The target is a bacterial alpha-galactosidase/6-phospho-beta-glucosidase from glycosyl hydrolase family 4, possibly just one domain of it.

Target sequence: MTKFSVVVAGGGSTFTPGIVLMLLVNQDRFPLRALKFYDNDGARQEVIAEACKVILKEKAPDIAFSYTTDPEVAFSDVDFVMAHIRVGKYPMRETG

The site is mostly helical, with hydrophobic side chains next to glutamates, and the binder is a nanobody.

Starting nanobody: EVQLVESGGGLVQAGGSLGLSCSASGLTSDIFMSGWYRQAPGKQREFVARIFSSGSTKYADTVKGRFTISRDNAKNTVYLQMNSLKPEDTAVYYCSSITYEFELYWGQGTLVTVSS

Computed backbone of the complex, before any changes:
């Protein structure tokens, strides 16, 4: 089964943890090998990402998790980009 | 309305000590993680210390051994004890808290100036 690499654009958004929880409950239908956050605001992203890291280590330790403020790092080797938007209208893009 | 309010900033001589506090009010869910960040003029806000609801702590390498984060859950207050202060510790210090509902709050900051 193919496992996907996803980046969440706007990793410092307060909606980002909800996206993480949604991805975790849908692992059977959308298995992840990697999850990255990208945001310009490193400090805000770090708070959100470090909180999410605790959850990910507990619930899905096999998912490689990282976060960055460098867009070249963020968008390399990524199957899908999730951006913060209104509920039900999240853009999903395959890259590369 | 949820508010985080920092206090305790001020002017201190190098080698001195200063204690910061951050009080949370208006919360509707429990705090999962709190932390301190700082921003010197012309720089990005950087991590200083964090404390999890478990009591586990983490520190930036530049402050390890000199700064101590702690909290009082009954008061929803987090503290940063800063010892052996250096001029490079001069910054506006911000507290942050994130709840189990992933509500993220920031304080407005308190200025710490360390003179040589």
């Amino acid at each position: 089964m193919t496992k996907f690499s996803v980046v969440v654009a706007g990793g410092g958004s307060t909606f980002t943890p909800g996206i993480v929880l949604m991805l975790l409950v849908n692992q059977d239908r959308f298995p992840l090998r990697a999850l990255k956050f990208y945001d310009n605001d490193g400090a805000r992203q770090e708070v959100i990402a470090e909180a999410c890291k605790v959850i990910l280590k507990e619930k899905a330790p096999d998912i490689a998790f990282s976060y960055t403020t460098d867009p070249e790092v963020a968008f390399s080797d990524v199957d899908f980009v999730m951006a913060h938007i209104r509920v039900g209208k999240y853009p999903m893009r395959e890259t590369g | 309305e949820v508010q985080l309010v920092e206090s305790g900033g001020g002017l201190v001589q190098a080698g001195g000590s200063l204690g910061l506090s951050c009080s949370a009010s208006g919360l509707t869910s429990d705090i999962f993680m709190s932390g301190w960040y700082r921003q010197a003029p012309g720089k990005q806000r950087e991590f200083v210390a964090r404390i999890f609801s478990s009591g586990s702590t983490k520190y930036a390498d530049t402050v390890k051994g000199r700064f101590t984060i702690s909290r009082d859950n009954a008061k929803n207050t987090v503290y940063l004890q800063m010892n052996s202060l250096k001029p490079e510790d001069t910054a506006v210090y911000y507290c942050s808290s994130i709840t189990y509902e992933f509500e993220l709050y920031w304080g407005q900051g308190t200025l710490v100036t360390v003179s040589s």

Numbering is sequential along each chain, not an antibody scheme. All structures and effects on binding come from computer modelling, not measurement. Each step is compared with the reference, meaning the best design so far.

## Step 1: R50F

The binder's Arg50, in CDR2, forms a salt bridge with target Glu46 and lies against Glu50. The swap is disfavored by the calculation. No reliable pose emerges, but phenylalanine cannot pair with a carboxylate and probably suits this acidic patch poorly.

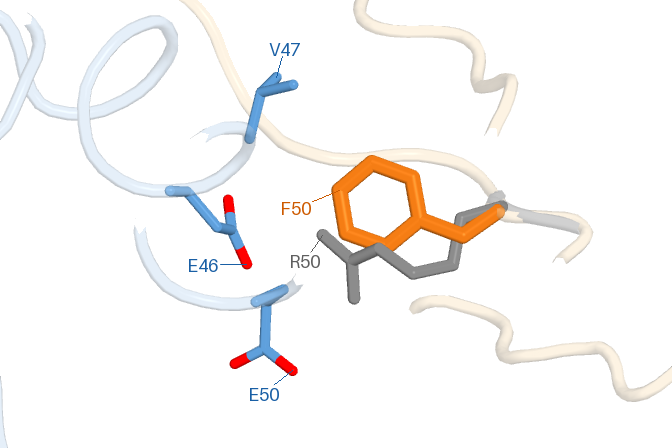
R50F overlaid on the earlier pose near target Glu46, Val47 and Glu50, with the old side chain gray, the new one orange and target residues blue. Each close-up shows one of several predicted models, with close polar atoms joined by dashes; the description keeps to bonds found in a majority of the models.

## Step 2: F52N

Also in CDR2, the binder's Phe52 rests on target Val54. Asparagine underperforms in silico. The model cannot place this variant confidently; a small polar amide is presumably a poor cover for valine.

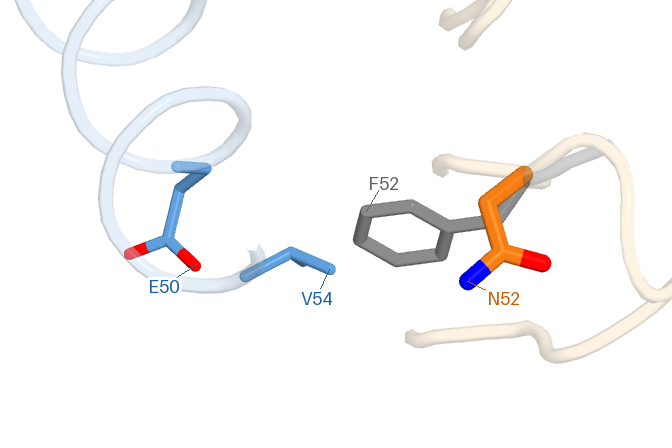
F52N overlaid on the earlier pose, with target Glu50 and Val54.

## Step 3: F102W

The binder's Phe102, in CDR3, touches target Pro17 and Ile55. Tryptophan comes out far ahead in the prediction, and this variant becomes the reference.

Trp102 keeps those contacts and reaches target Ala51 and Cys52, suggesting that the larger ring fills this hydrophobic area better. Elsewhere, binder Tyr37 gains packing and a hydrogen bond with target Glu46, and binder Arg50 gains a salt bridge with target Glu50.

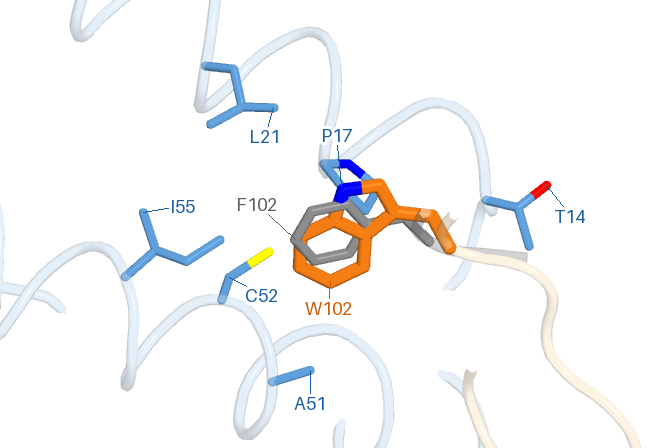
F102W among target Pro17, Ala51, Cys52 and Ile55.

## Step 4: M33H

In CDR1, the binder's Met33 lies against target Val47, Glu50 and Ala51. The calculation favors histidine, which joins Trp102 in the reference.

His33 stays on Val47 and Ala51 and hydrogen-bonds to the Val47 backbone, a plausible source of the gain. Binder Ile98 shifts from target Ala51 to Ile48. There are apparent costs too: binder Arg50 loses its bridge to target Glu50, and binder Lys58 approaches the like-charged target Lys53.

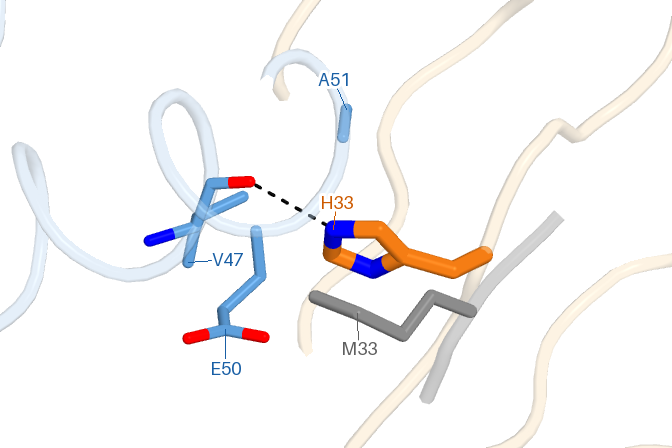
M33H beside target Val47, Glu50 and Ala51.

## Step 5: L104W

The binder's Leu104, in CDR3, sits against target Arg44, Val47 and Ile48. Tryptophan underperforms badly in silico. There is no dependable pose to inspect, though the ring may be too bulky to fit against the helix.

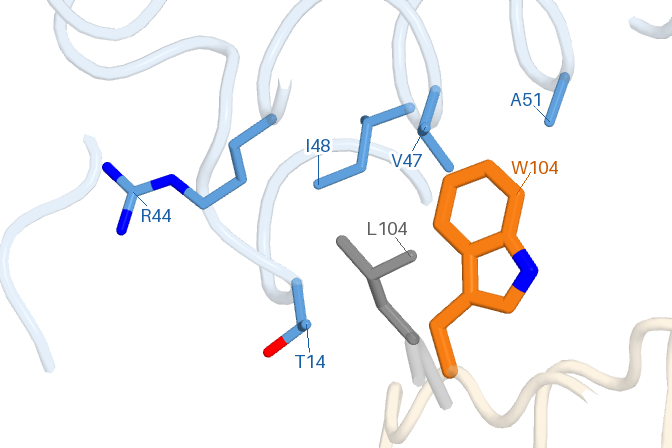
L104W near target Arg44, Val47 and Ile48.

## Step 6: F52V

Valine replaces the binder's Phe52, whose ring covers target Val54. The variant falls far behind in the prediction. Its placement is uncertain, but hydrophobic character alone seems insufficient, perhaps because valine is too short.

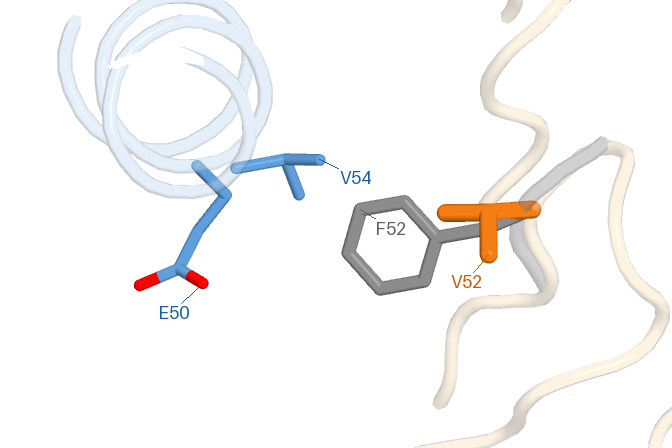
F52V overlaid on the earlier pose, with target Glu50 and Val54.

## Step 7: L104G

This swap removes the binder's Leu104 side chain, which meets target Arg44, Val47 and Ile48. It is strongly disfavored by the calculation, and no convincing pose results. Glycine likely leaves a gap and loosens the loop. Together with step 5, this suggests a position suited to medium size.

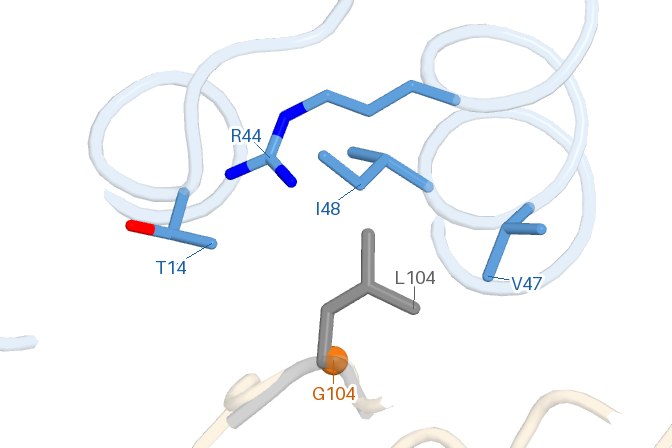
L104G overlaid on the earlier pose, with target Arg44, Val47 and Ile48.

## Step 8: W102Y

In this model of the reference, binder Trp102 touches target Pro17, Ala51, Cys52, Ile55 and Met92, and hydrogen-bonds to the Tyr90 backbone. Tyrosine comes out far behind in the prediction. The variant has no trustworthy pose; a smaller ring with a polar tip may cover this area less well.

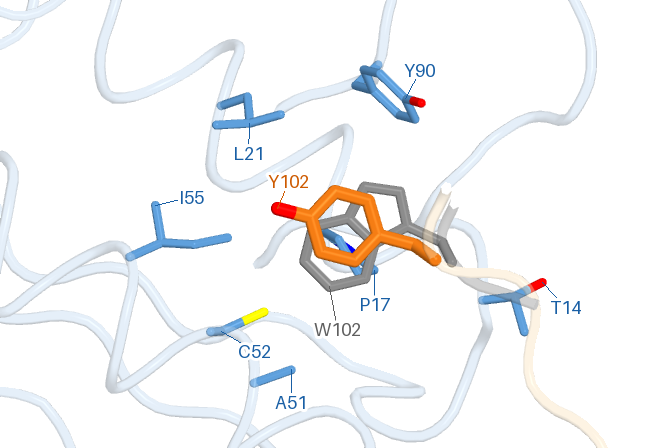
W102Y among target Pro17, Ala51, Cys52, Ile55 and Tyr90.

## Step 9: R50M

Here the binder's Arg50 is modelled simply resting on target Glu50. With methionine, the design underperforms by a wide margin in silico and cannot be positioned with confidence. Methionine is long and flexible but neutral, which hints that charge matters near the glutamates, even though this model of the reference shows no Arg50 salt bridge.

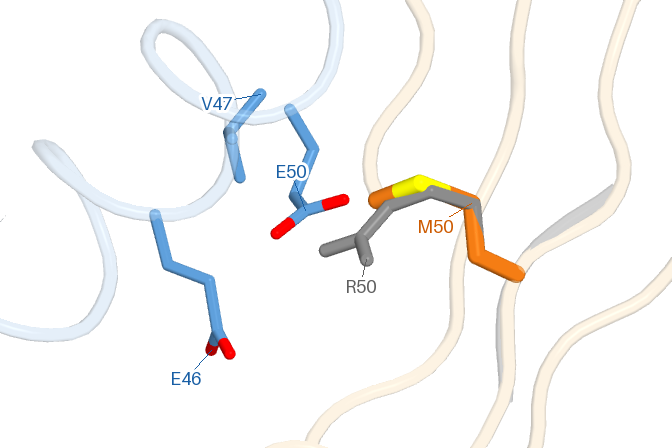
R50M overlaid on the earlier pose, with target Glu46, Val47 and Glu50.

## Step 10: F52I

The binder's Phe52, in contact with target Val54, becomes isoleucine. The calculation heavily disfavors it, and the pose is again unresolved. Since asparagine and valine also lose, the reach or flat face of the aromatic ring is probably what counts.

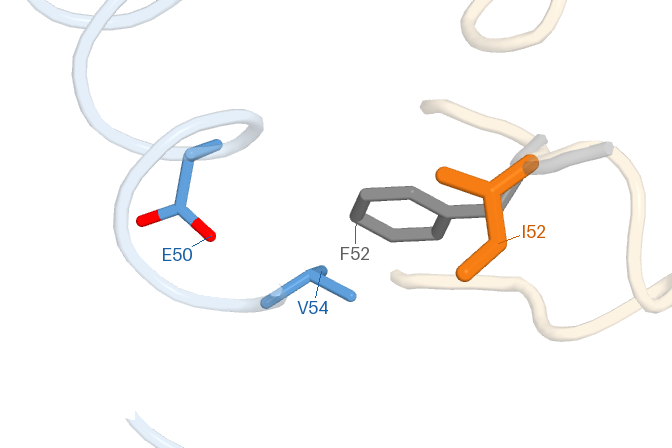
F52I overlaid on the earlier pose, with target Glu50 and Val54.

## Step 11: I98F

The binder's Ile98, in CDR3, nestles against target Val47 and Ile48. Phenylalanine outperforms it in silico and is carried forward with His33 and Trp102.

Phe98 keeps both contacts and adds target Ala51, while binder Trp102 lets go of Ala51 and binder Leu104 of Ile48. The ring appears to take over surface from its neighbors, perhaps covering it more snugly.

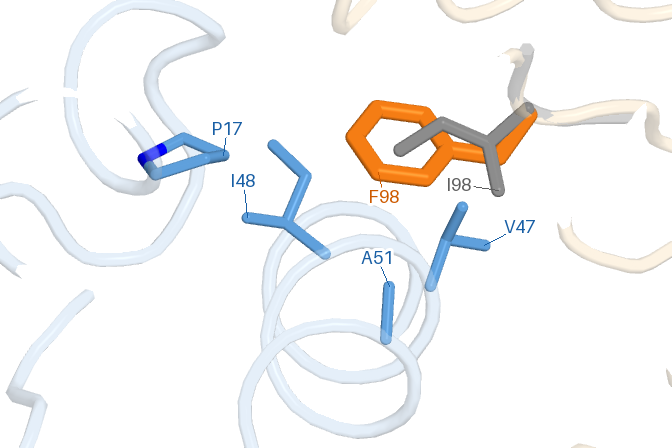
I98F beside target Val47, Ile48 and Ala51.

## Step 12: R50P

In the current reference, binder Arg50 pairs with target Glu46 and leans on Glu50. The prediction puts proline far behind. No credible pose is found. Like the other replacements here, proline removes the charge, and it may also distort the binder's strand.

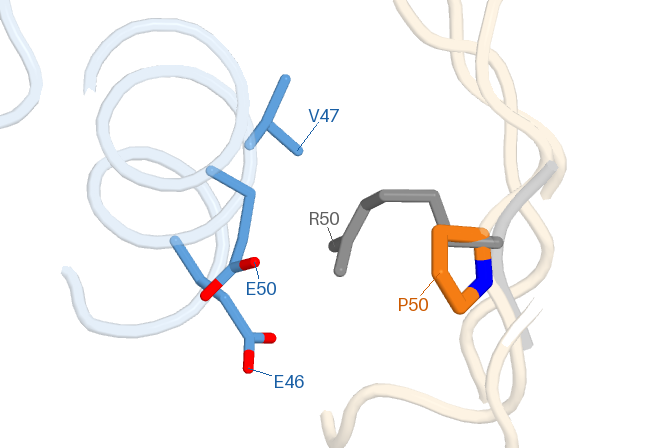
R50P overlaid on the earlier pose, with target Glu46, Val47 and Glu50.

## Step 13: W102L

The binder's Trp102 now spans target Pro17 and Ile55. Leucine is sharply disfavored by the calculation. It retains Pro17 but loses Ile55, so it is probably too small to bridge them.

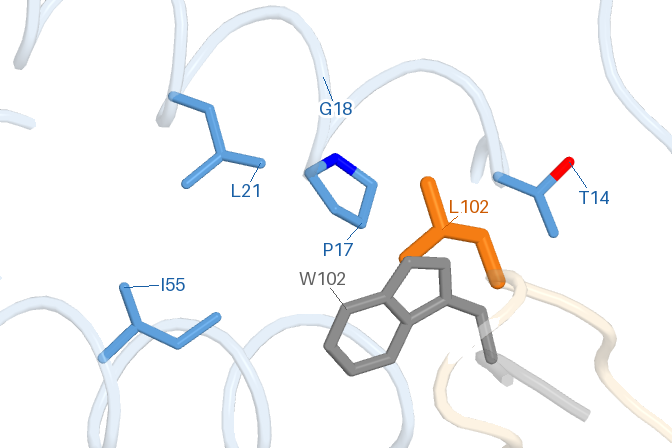
W102L near target Pro17, Leu21 and Ile55.

## Step 14: H33L

The binder's His33 contacts target Val47 and Ala51 and hydrogen-bonds to the Val47 backbone. In silico, leucine underperforms severely.

Leu33 touches only Ala51, and a regained salt bridge between binder Arg50 and target Glu50 does not compensate. Neither leucine nor methionine can donate a side-chain hydrogen bond, which may explain why histidine leads both.

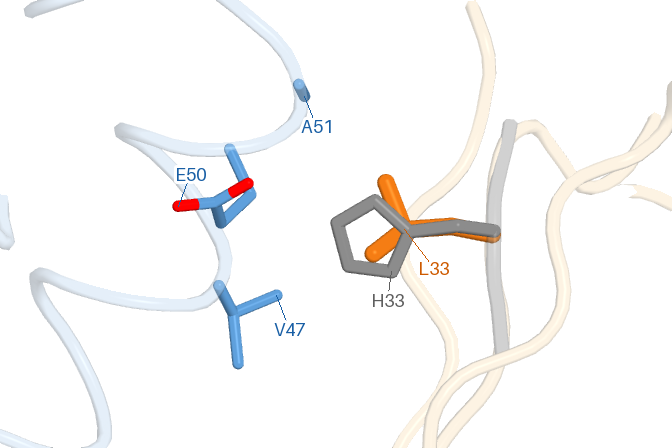
H33L beside target Val47, Glu50 and Ala51.

## Step 15: W102Y

Tyrosine again replaces binder Trp102, this time with Phe98 present and the tryptophan resting on target Pro17 and Ile55. It comes out behind in the prediction, though by less than before.

Tyr102 keeps Pro17 but trades Ile55 for target Leu21. Reaching Ile55 is unlikely to be the whole story, since the original phenylalanine does that too; tryptophan's broader surface best fits all the results here.

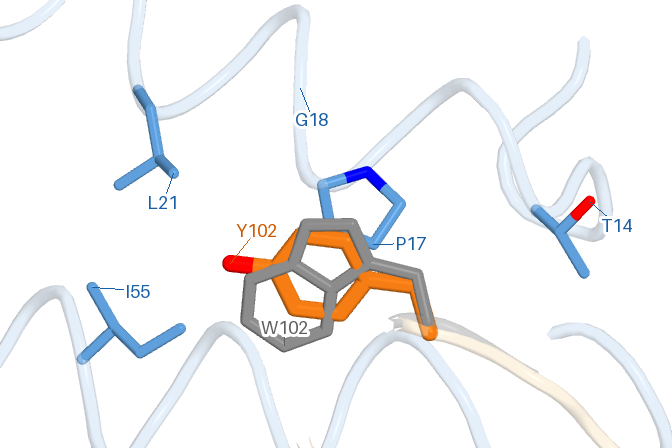
W102Y near target Pro17, Leu21 and Ile55.

## Step 16: F32W

The binder's Phe32, in CDR1, covers target Ala51, Val54 and Ile55. The calculation strongly disfavors tryptophan. Trp32 touches the same residues, so the contacts do not explain the drop.

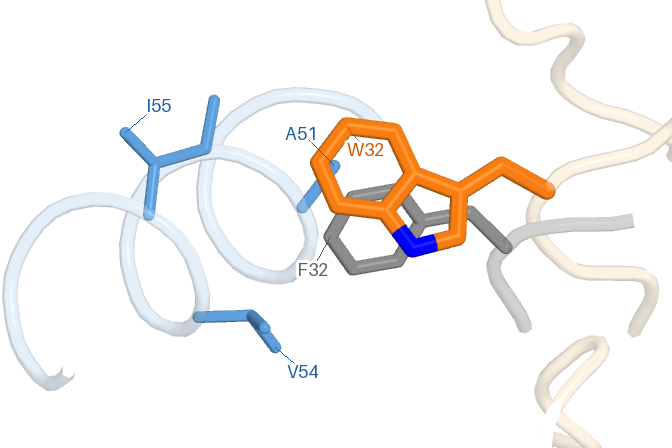
F32W beside target Ala51, Val54 and Ile55.

## What the predictions favor

The best design carries M33H + I98F + F102W. It comes out far ahead of the start in the prediction, with a confidently modelled interface.

Final nanobody: EVQLVESGGGLVQAGGSLGLSCSASGLTSDIFHSGWYRQAPGKQREFVARIFSSGSTKYADTVKGRFTISRDNAKNTVYLQMNSLKPEDTAVYYCSSFTYEWELYWGQGTLVTVSS

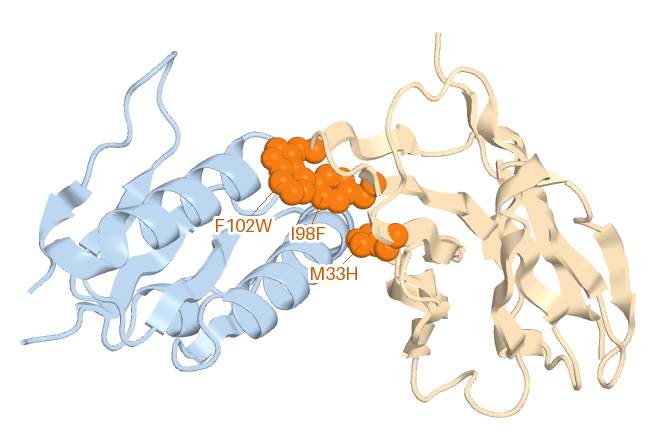
The whole final complex, with the target pale blue, the binder pale orange and side chains that differ from the start as orange spheres.

The predictions favor aromatic cover over the target's hydrophobic surface. On the binder, that means Trp102 across target Pro17 and Ile55, Phe98 on Val47, Ile48 and Ala51, Phe32 on Ala51, Val54 and Ile55, and Phe52 on Val54 and Glu50. A medium-sized leucine suits binder position 104, against target Arg44 and Val47.

Polar partners complete the modelled interface. Binder His33 hydrogen-bonds to the target's Val47 backbone, and binder Arg50 forms a salt bridge with target Glu46. Binder Tyr37 also hydrogen-bonds to Glu46, and binder Lys58 pairs with target Glu50 while sitting near Lys53, though neither binder position is varied here.

The swaps to avoid, by these calculations, are neutral residues at binder position 50, smaller non-aromatic ones at 52, anything smaller than tryptophan at 102, purely hydrophobic ones at 33, and glycine at 104. Extra bulk is favored only in particular places: it helps at 98 and 102, while tryptophan is strongly disfavored at 32 and 104.